Client: What is the starting design, and how does it sit on its target?

Consultant: It is a nanobody against aspartate kinase. The structures and binding effects here are all computed, not measured. What are your sequences?

Client: The target: MAPRVKLRLLDGAYGVARLHADASIPAWADGAGFLSISRTDDELSVVCRQERIPDDVQSDIGWNCLKLQGPFAFDETGIVLSVIEPLSTNDIGIFVVSTFDGDHLLVKSKDLEKTSELLADAGHSLV

The starting nanobody, numbered sequentially rather than by an antibody scheme: EVQLVESGGGLVQAGGSLRLSCVASGIDPPLDYTAWYRQPPGNERDWVATISSSSTAYADSVKGRFTVSRDNAKNTLYLQMNSLEPEDTATYYCWDVFHMIWGQGTLVTVSS

Folding the sequences together gives this model.
Amino acid sequence: MAPRVKLRLLDGAYGVARLHADASIPAWADGAGFLSISRTDDELSVVCRQERIPDDVQSDIGWNCLKLQGPFAFDETGIVLSVIEPLSTNDIGIFVVSTFDGDHLLVKSKDLEKTSELLADAGHSLV
Amino acid sequence: EVQLVESGGGLVQAGGSLRLSCVASGIDPPLDYTAWYRQPPGNERDWVATISSSSTAYADSVKGRFTVSRDNAKNTLYLQMNSLEPEDTATYYCWDVFHMIWGQGTLVTVSS
Repeated sequence: MAPRVKLRLLDGAYGVARLHADASIPAWADGAGFLSISRTDDELSVVCRQERIPDDVQSDIGWNCLKLQGPFAFDETGIVLSVIEPLSTNDIGIFVVSTFDGDHLLVKSKDLEKTSELLADAGHSLV
Repeated sequence: EVQLVESGGGLVQAGGSLRLSCVASGIDPPLDYTAWYRQPPGNERDWVATISSSSTAYADSVKGRFTVSRDNAKNTLYLQMNSLEPEDTATYYCWDVFHMIWGQGTLVTVSS
């Protein structure tokens, strides 16, 4: 049986900021809402409410954040796939951030209506 | 039962302004995540602007010219359109994310 996921649309608009890999974690990243900070050998990447990102920081803005409502077991399969497959096969640009408690899906604001339709058609719902 | 009704469309000269309204009825709680779309003649629906309780977002083609706002007491969404260009000619629709409903649309024609 295919998963049926409830996704909670978080308030506000989000952005993805790029800083040098050796940069200090910026104070402006911290605040209300979803925050994700990832450091690789190539970059320090920050996902947060877009109004916190300074104008002079390289960023991609205009994202909406959808939290996949759990609970999900770590070994439970197909949850993220069931959500992203209908979007990917319809050319909706997305990215996903996984955490201990679950996953956050980000879609552009311009794609939110189509995303809502595709998710509903797949048996999911926005809450 | 839930309905969105747009109004305020019409014929306007290039460079002019219009204010569109979208009145929601049968909704409790009030509008939260709502958006304006437009459908130019012979084309697909394009996103124009989105408003939530804490943010707004705009398509690049309308930034600086259009402003979306909301009056929660009247359960009404507005689109203020300034510096209109012939390319803005379209039927304008409002859309509500949580009820997944569209309005019937209001036609805006911008003459050169």

Consultant: The binder's CDR2 serines meet the target loop around Asp11 and Gly12. Its Tyr33, Val97 and Phe98 gather around target Leu9, while Trp95, Met100 and framework aromatics lie along the target helix from Ser109 to Ala120. Each mutant is compared with the parent, the best design so far.

Client: Binder Ser55 touches target Gly12, Trp95 touches Glu113 and Ser116, and Val97 touches Leu9. What is your best estimate for binding with S55F/W95L/V97N?

Consultant: Much weaker, by this estimate, with no reliable placement on the target. Shrinking Trp95 and making position 97 polar may both cost nonpolar contact, but the effects cannot be separated.

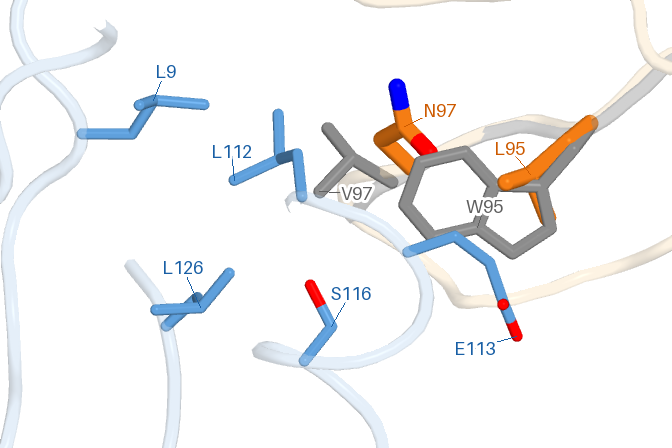
V97N and W95L laid onto the parent's pose near target Leu9, Leu112 and Glu113, with old side chains gray, new ones orange and target residues blue. Only one of the repeated predictions is pictured each time, with dashes for its possible hydrogen bonds; the discussion ignores those that don't recur across predictions.

Client: Ser53 and Ser54 hydrogen-bond to target Asp11, and Ser54 also to Arg49 and Gly12. Is binding enhanced by S53T/S54V/W95E?

Consultant: No, it is predicted to fall sharply, and the docking is uncertain. Valine lacks serine's hydroxyl, and Glu95 might be repelled by target Glu113.

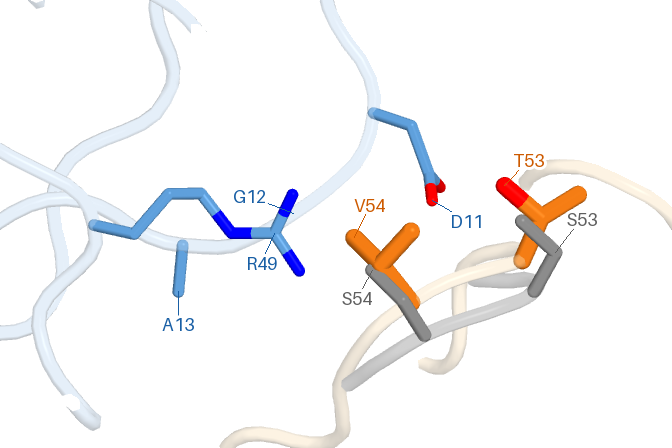
S54V and S53T laid onto the parent's pose near target Asp11, Gly12 and Arg49.

Client: Tyr33 contacts target Leu9 and Leu112 and hydrogen-bonds to Asn64 and the Leu10 and Gly12 backbone. Ser52, like Ser53, bonds to Asp11. Would Y33N/S52A/S53L tighten or loosen the grip?

Consultant: Loosen it greatly, in the model, leaving no dependable binding position. Losing the ring and both serine hydroxyls together may remove too much support.

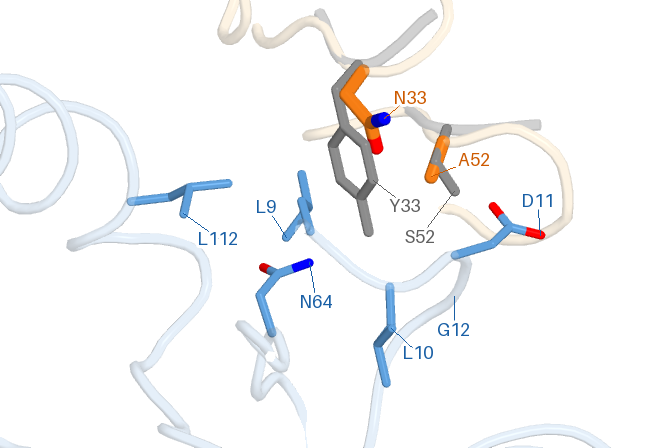
Y33N and S52A near target Leu9, Asp11 and Asn64.

Client: Y33W/S53I/S54R replaces that tyrosine and two serines bonded to target Asp11. Your estimate?

Consultant: Far weaker, by this estimate, with no trustworthy arrangement. The larger CDR2 side chains could crowd the target loop, and Arg54 could repel target Arg49.

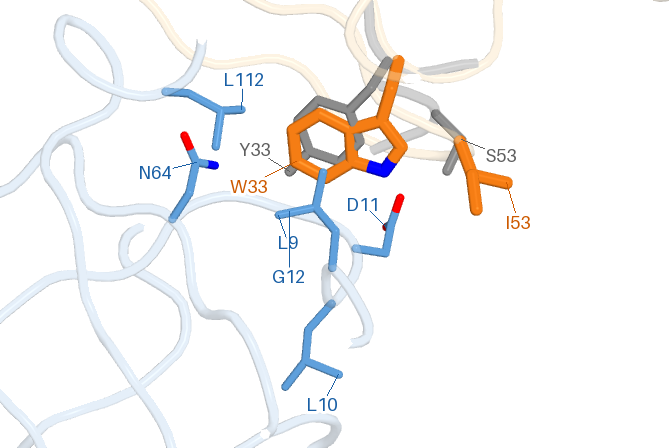
Y33W and S53I near target Leu9, Asp11 and Gly12.

Client: Is binding enhanced by Y33W alone, at that same site beside target Leu9?

Consultant: Yes, predicted binding improves, and this becomes the parent. Trp33 loses the tyrosine's hydrogen bonds but lies against target Leu9, Asp11, Asn64 and Leu112, while binder Phe98 gains Leu126. Broader packing probably compensates. This also points to the CDR2 mutations as the previous mutant's problem.

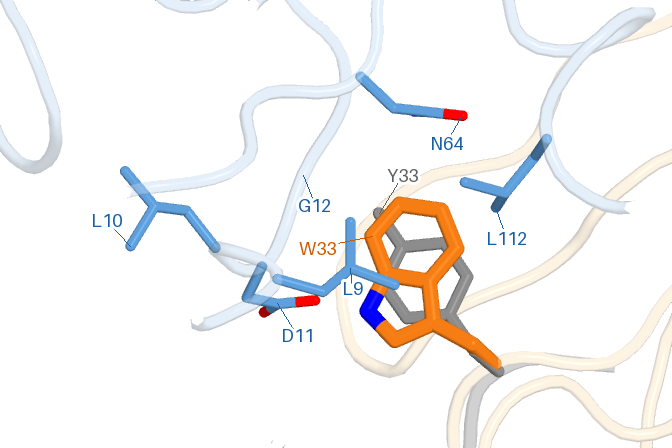
Y33W near target Leu9, Asp11, Asn64 and Leu112.

Client: Besides those Trp33 contacts, Ala57 grazes target Ser109, and Met100 rests on Ser116, Glu117 and Ala120. Would W33T/A57T/M100R tighten or loosen the grip?

Consultant: Likely neither, as modelled, so the parent stays. Thr33 keeps only target Leu9, and Phe98 loses Leu9 and Leu126. Thr57's hydrogen bond to Ser109 and Arg100's salt bridge with Glu117 may offset those losses.

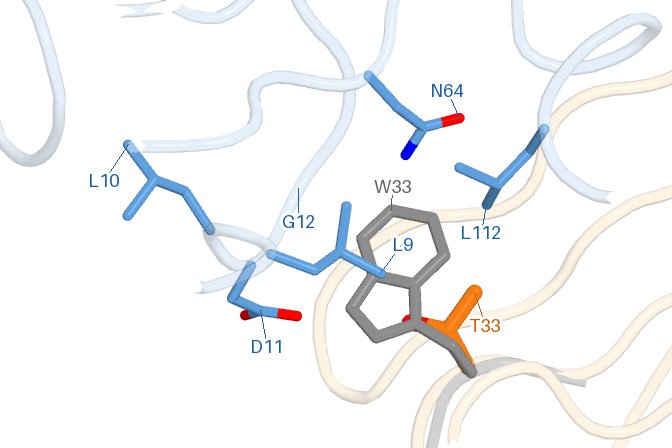
W33T near target Leu9, Asn64 and Leu112.

Client: Ser53 bonds to target Asp11 through both backbone and side chain. How do you estimate S53G affects binding?

Consultant: It weakens it, by this estimate. Gly53 only brushes Asp11, and neighboring Ser54 loses bonds to target Asp11, Gly12 and Arg49. In this parent, the serine seems to steady a polar network.

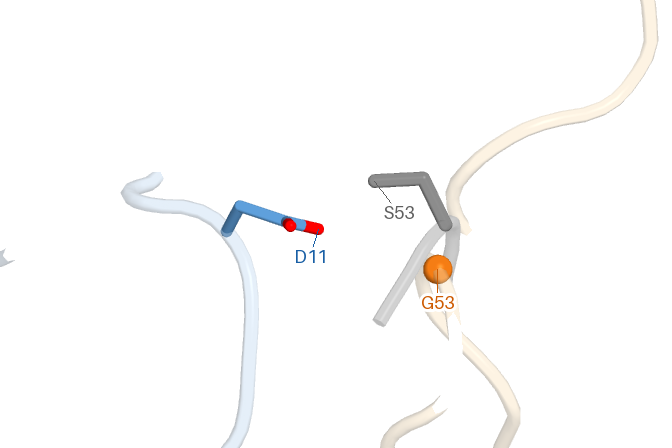
S53G beside target Asp11.

Client: Val97 lightly contacts target Leu9, Leu112, Ser116 and Leu126. Does V97P enhance binding?

Consultant: No, the prediction is diminished binding. Pro97 meets Leu9 and binder Tyr37 gains a bond to the Glu113 backbone, but Trp33 loses Leu112 and Phe98 loses Leu126. Proline's rigid backbone may disturb the neighboring packing.

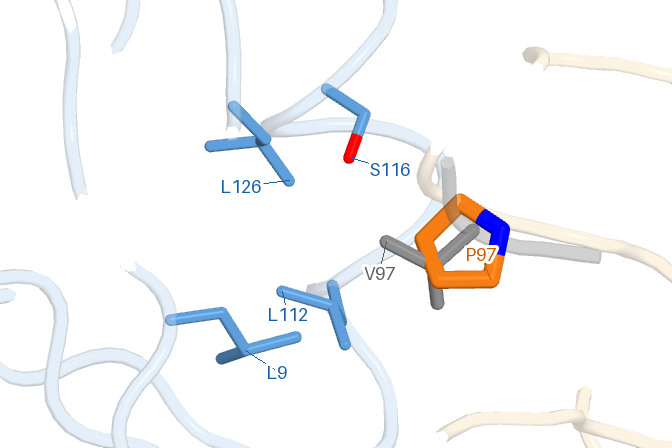
V97P near target Leu9, Leu112 and Leu126.

Client: S54N/S55H/V97L changes that valine, Ser54 with its bonds to the Asp11 region, and Ser55 on target Gly12. Tighter or looser?

Consultant: Much looser, in the model. His55 reaches target Ala13 and Leu97 reaches Leu126, but Asn54 makes only glancing contact, and Ser52 and Ser53 lose their Asp11 bonds. Disruption of CDR2 is a plausible cause, though not an isolated one.

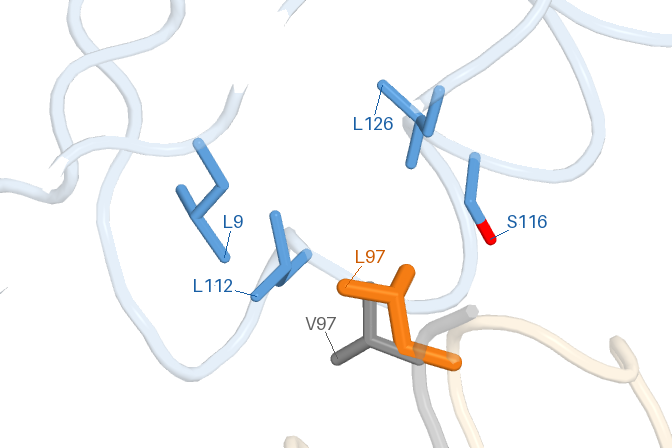
V97L near target Leu9, Leu112 and Leu126.

Client: Phe98 lies against target Leu9, Leu126 and Val127. What is your estimate for F98T?

Consultant: Far weaker binding, by this estimate. Thr98 holds no lasting contact, probably being too short and polar to cover that hydrophobic patch.

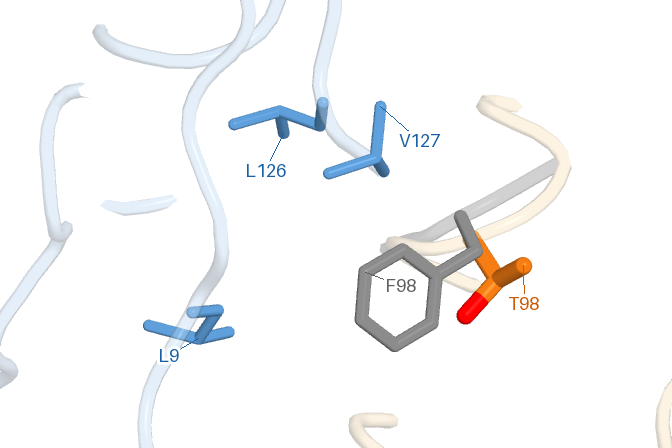
F98T near target Leu9, Leu126 and Val127.

Client: Is binding enhanced by A57N, where the alanine just grazes target Ser109?

Consultant: Yes, enhanced in the prediction, and it joins Y33W in the parent. Asn57 touches target Ala13 and hydrogen-bonds to Gln50 and Ser109. Ser52 gains a bond to Gly12, although Ser53, Ser54 and Ser55 each give up a contact. The longer polar side chain appears to reach partners that alanine cannot.

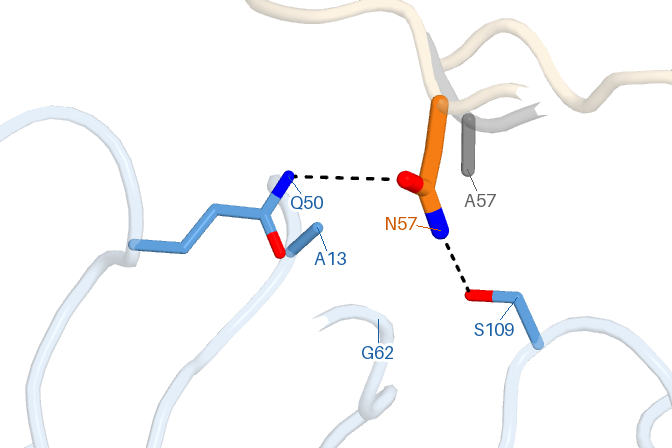
A57N near target Ala13, Gln50 and Ser109.

Client: Given those Asn57 contacts, would N57T tighten or loosen the grip?

Consultant: Probably neither, as modelled, and Asn57 stays. Thr57 only skims target Ala13, Gln50 and Ser109, so the hydrogen bonds may not be essential. The contacts do not explain why threonine does as well.

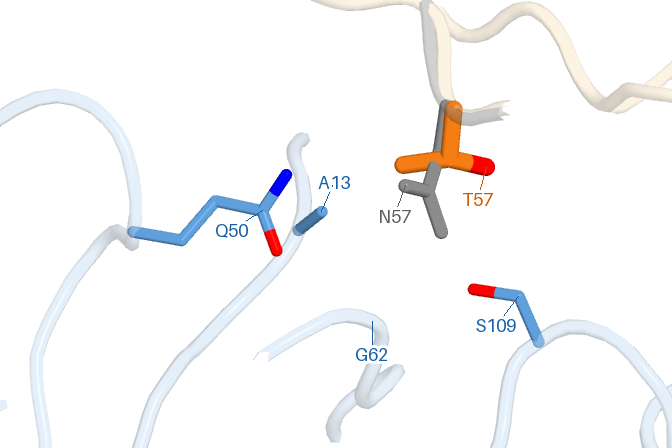
N57T near target Ala13, Gln50 and Ser109.

Client: Back at Phe98, on target Leu9, Leu126 and Val127, how do you estimate F98G would fare?

Consultant: It weakens binding greatly, by this estimate. Gly98 makes no stable contact, Trp33 loses target Leu112, and CDR2 contacts shift. Together with the threonine result, this suggests position 98 needs hydrophobic bulk.

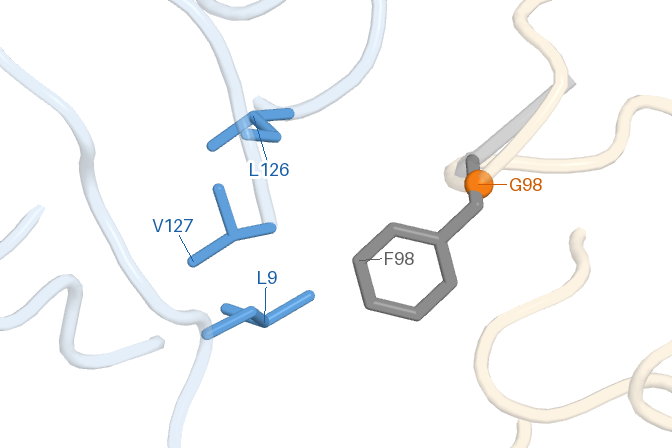
F98G near target Leu9, Leu126 and Val127.

Client: Binder Asp32 sits near the like-charged target Asp11, Trp33 spans Leu9 to Leu112, and Ser53's backbone bonds to Asp11. Is binding enhanced by D32A/W33V/S53G?

Consultant: No, it is predicted to be essentially unaltered, and the parent stands. Ala32 makes no lasting contact, Val33 keeps only target Leu9, and Gly53 brushes the loop. CDR2 trades Asp11 bonds for packing by Ser52 and Ser55 on Gly12 and by Thr50 on Ser109. That, or relief of the charge repulsion, may balance the losses.

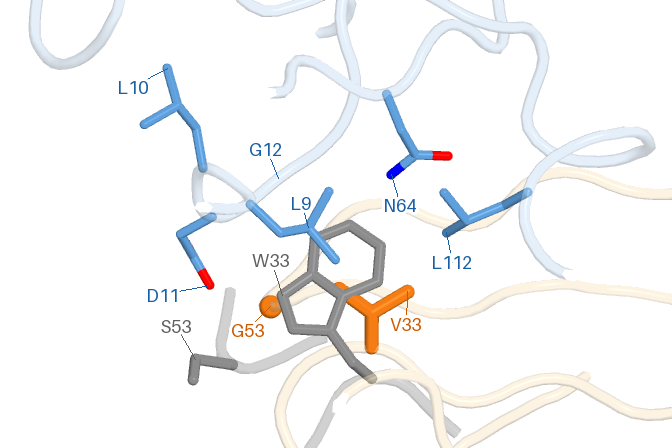
W33V and S53G near target Leu9, Asp11 and Gly12.

Client: Met100 rests on target Ser116 and Ala120. Would M100N tighten or loosen the grip?

Consultant: Loosen it, by prediction. Asn100 makes no steady contact with the helix. Methionine and the earlier arginine both reach it, so side-chain length probably matters.

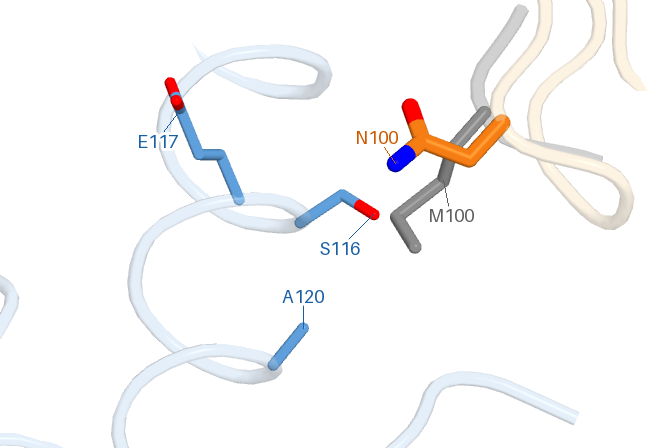
M100N near target Ser116, Glu117 and Ala120.

Client: Trp33 and Ser53 still contact the Asp11 region, and Val97 skims target Leu9, Leu112 and Leu126. Your best estimate for W33T/S53G/V97F?

Consultant: It strengthens binding, by this estimate, and all three mutations enter the parent. Phe97 nestles against target Leu9, Leu66, Leu112, Ser116 and Leu126. Thr33 keeps Leu9, Gly53 brushes Asp11 and Gly12, and CDR2 again trades Asp11 bonds for packing. The similar D32A/W33V/S53G only broke even, which hints that filling this leucine-lined pocket matters, but no mutant isolates Phe97.

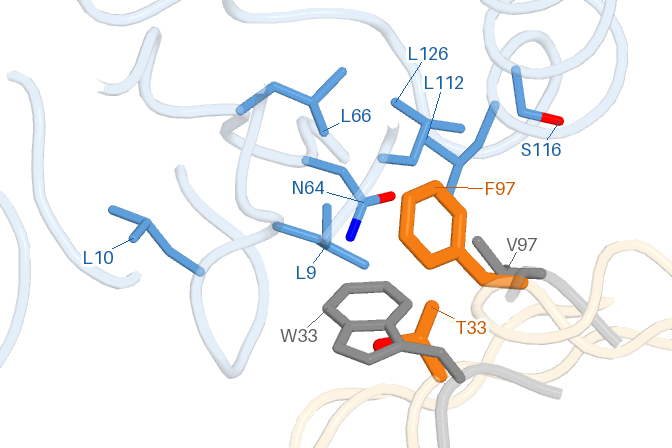
V97F and W33T near target Leu9, Leu66, Leu112 and Leu126.

Client: Is binding enhanced by G53L, where the glycine lightly touches target Asp11 and Gly12?

Consultant: No, diminished in the model. Leu53's backbone bonds to Asp11, and Ser52 and Ser54 regain bonds there. However, Thr50 loses target Ser109, Ser52 its packing on Gly12, and Ser55 its packing on Ala13. In this parent, the close fit seems worth more than the Asp11 bonds.

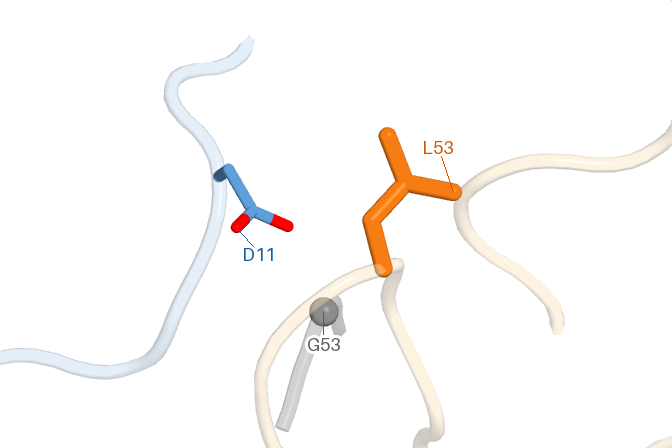
G53L beside target Asp11.

Client: Asp32 remains near target Asp11, Thr33 touches Leu9, and Phe97 occupies the leucine pocket. Would D32N/T33F/F97I tighten or loosen the grip?

Consultant: The model has it loosening, so the parent stays. Asn32 removes the like charge but makes no lasting contact, Phe33 adds target Leu10, and CDR2's hydrogen bonds rearrange. Ile97 keeps most pocket contacts but misses Leu66. Shallower filling may contribute, though the mutations are not separated.

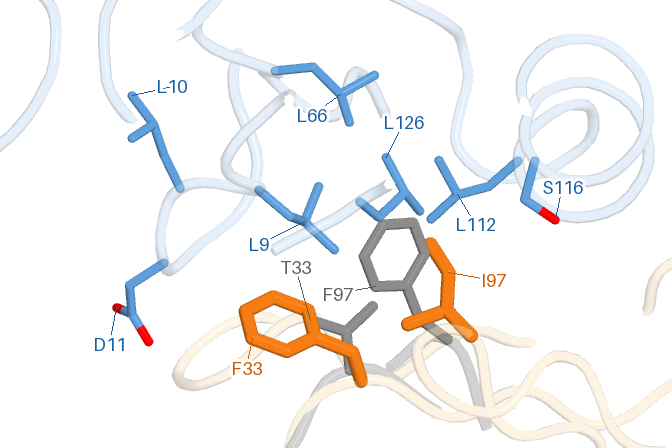
F97I and T33F near target Leu9, Leu10 and Leu66.

Client: Which design is best overall?

Consultant: The one carrying Y33T/S53G/A57N/V97F relative to the start. It is predicted to bind far better, with a confidently modelled interface.

Its sequence: EVQLVESGGGLVQAGGSLRLSCVASGIDPPLDTTAWYRQPPGNERDWVATISGSSTNYADSVKGRFTVSRDNAKNTLYLQMNSLEPEDTATYYCWDFFHMIWGQGTLVTVSS

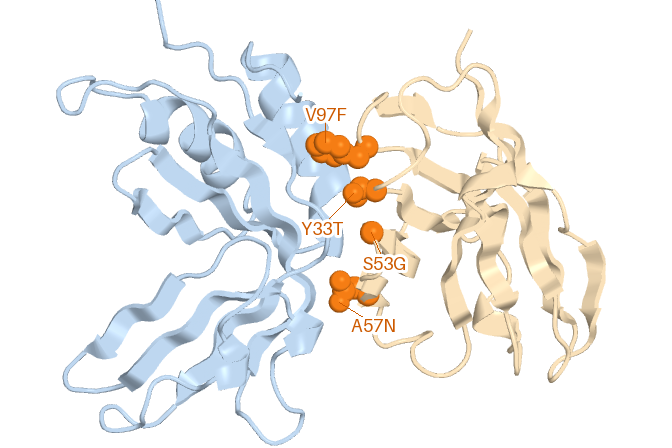
The final complex, with the target pale blue, the binder pale orange and side chains that differ from the start as orange spheres.

Client: What does this target want from a binder?

Consultant: The predictions favor hydrophobic coverage around target Leu9, Leu66, Leu112, Leu126 and Val127. The best design supplies it with Phe97 and Phe98, the latter touching only Val127 in the final model. Position 33 is more adaptable: tryptophan helps beside Val97, while threonine suffices beside Phe97.

Along the target helix, they favor a long side chain such as methionine at 100. Trp95 and the framework's Tyr37, Trp47 and Trp102 also contact it, though none is varied alone. In CDR2, they favor small residues against target Gly12 and Ala13, with asparagine or threonine at 57 near Gln50 and Ser109. Position 53 depends on context: serine beats glycine in an earlier parent, while glycine beats leucine in the final one.

They argue against small residues at 98, proline at 97, asparagine at 100 and bulk at 53. Mutants that enlarge 54 or 55 also fare poorly, though always with other mutations present. Extra hydrogen bonds to target Asp11 do not appear worth pursuing at the expense of packing.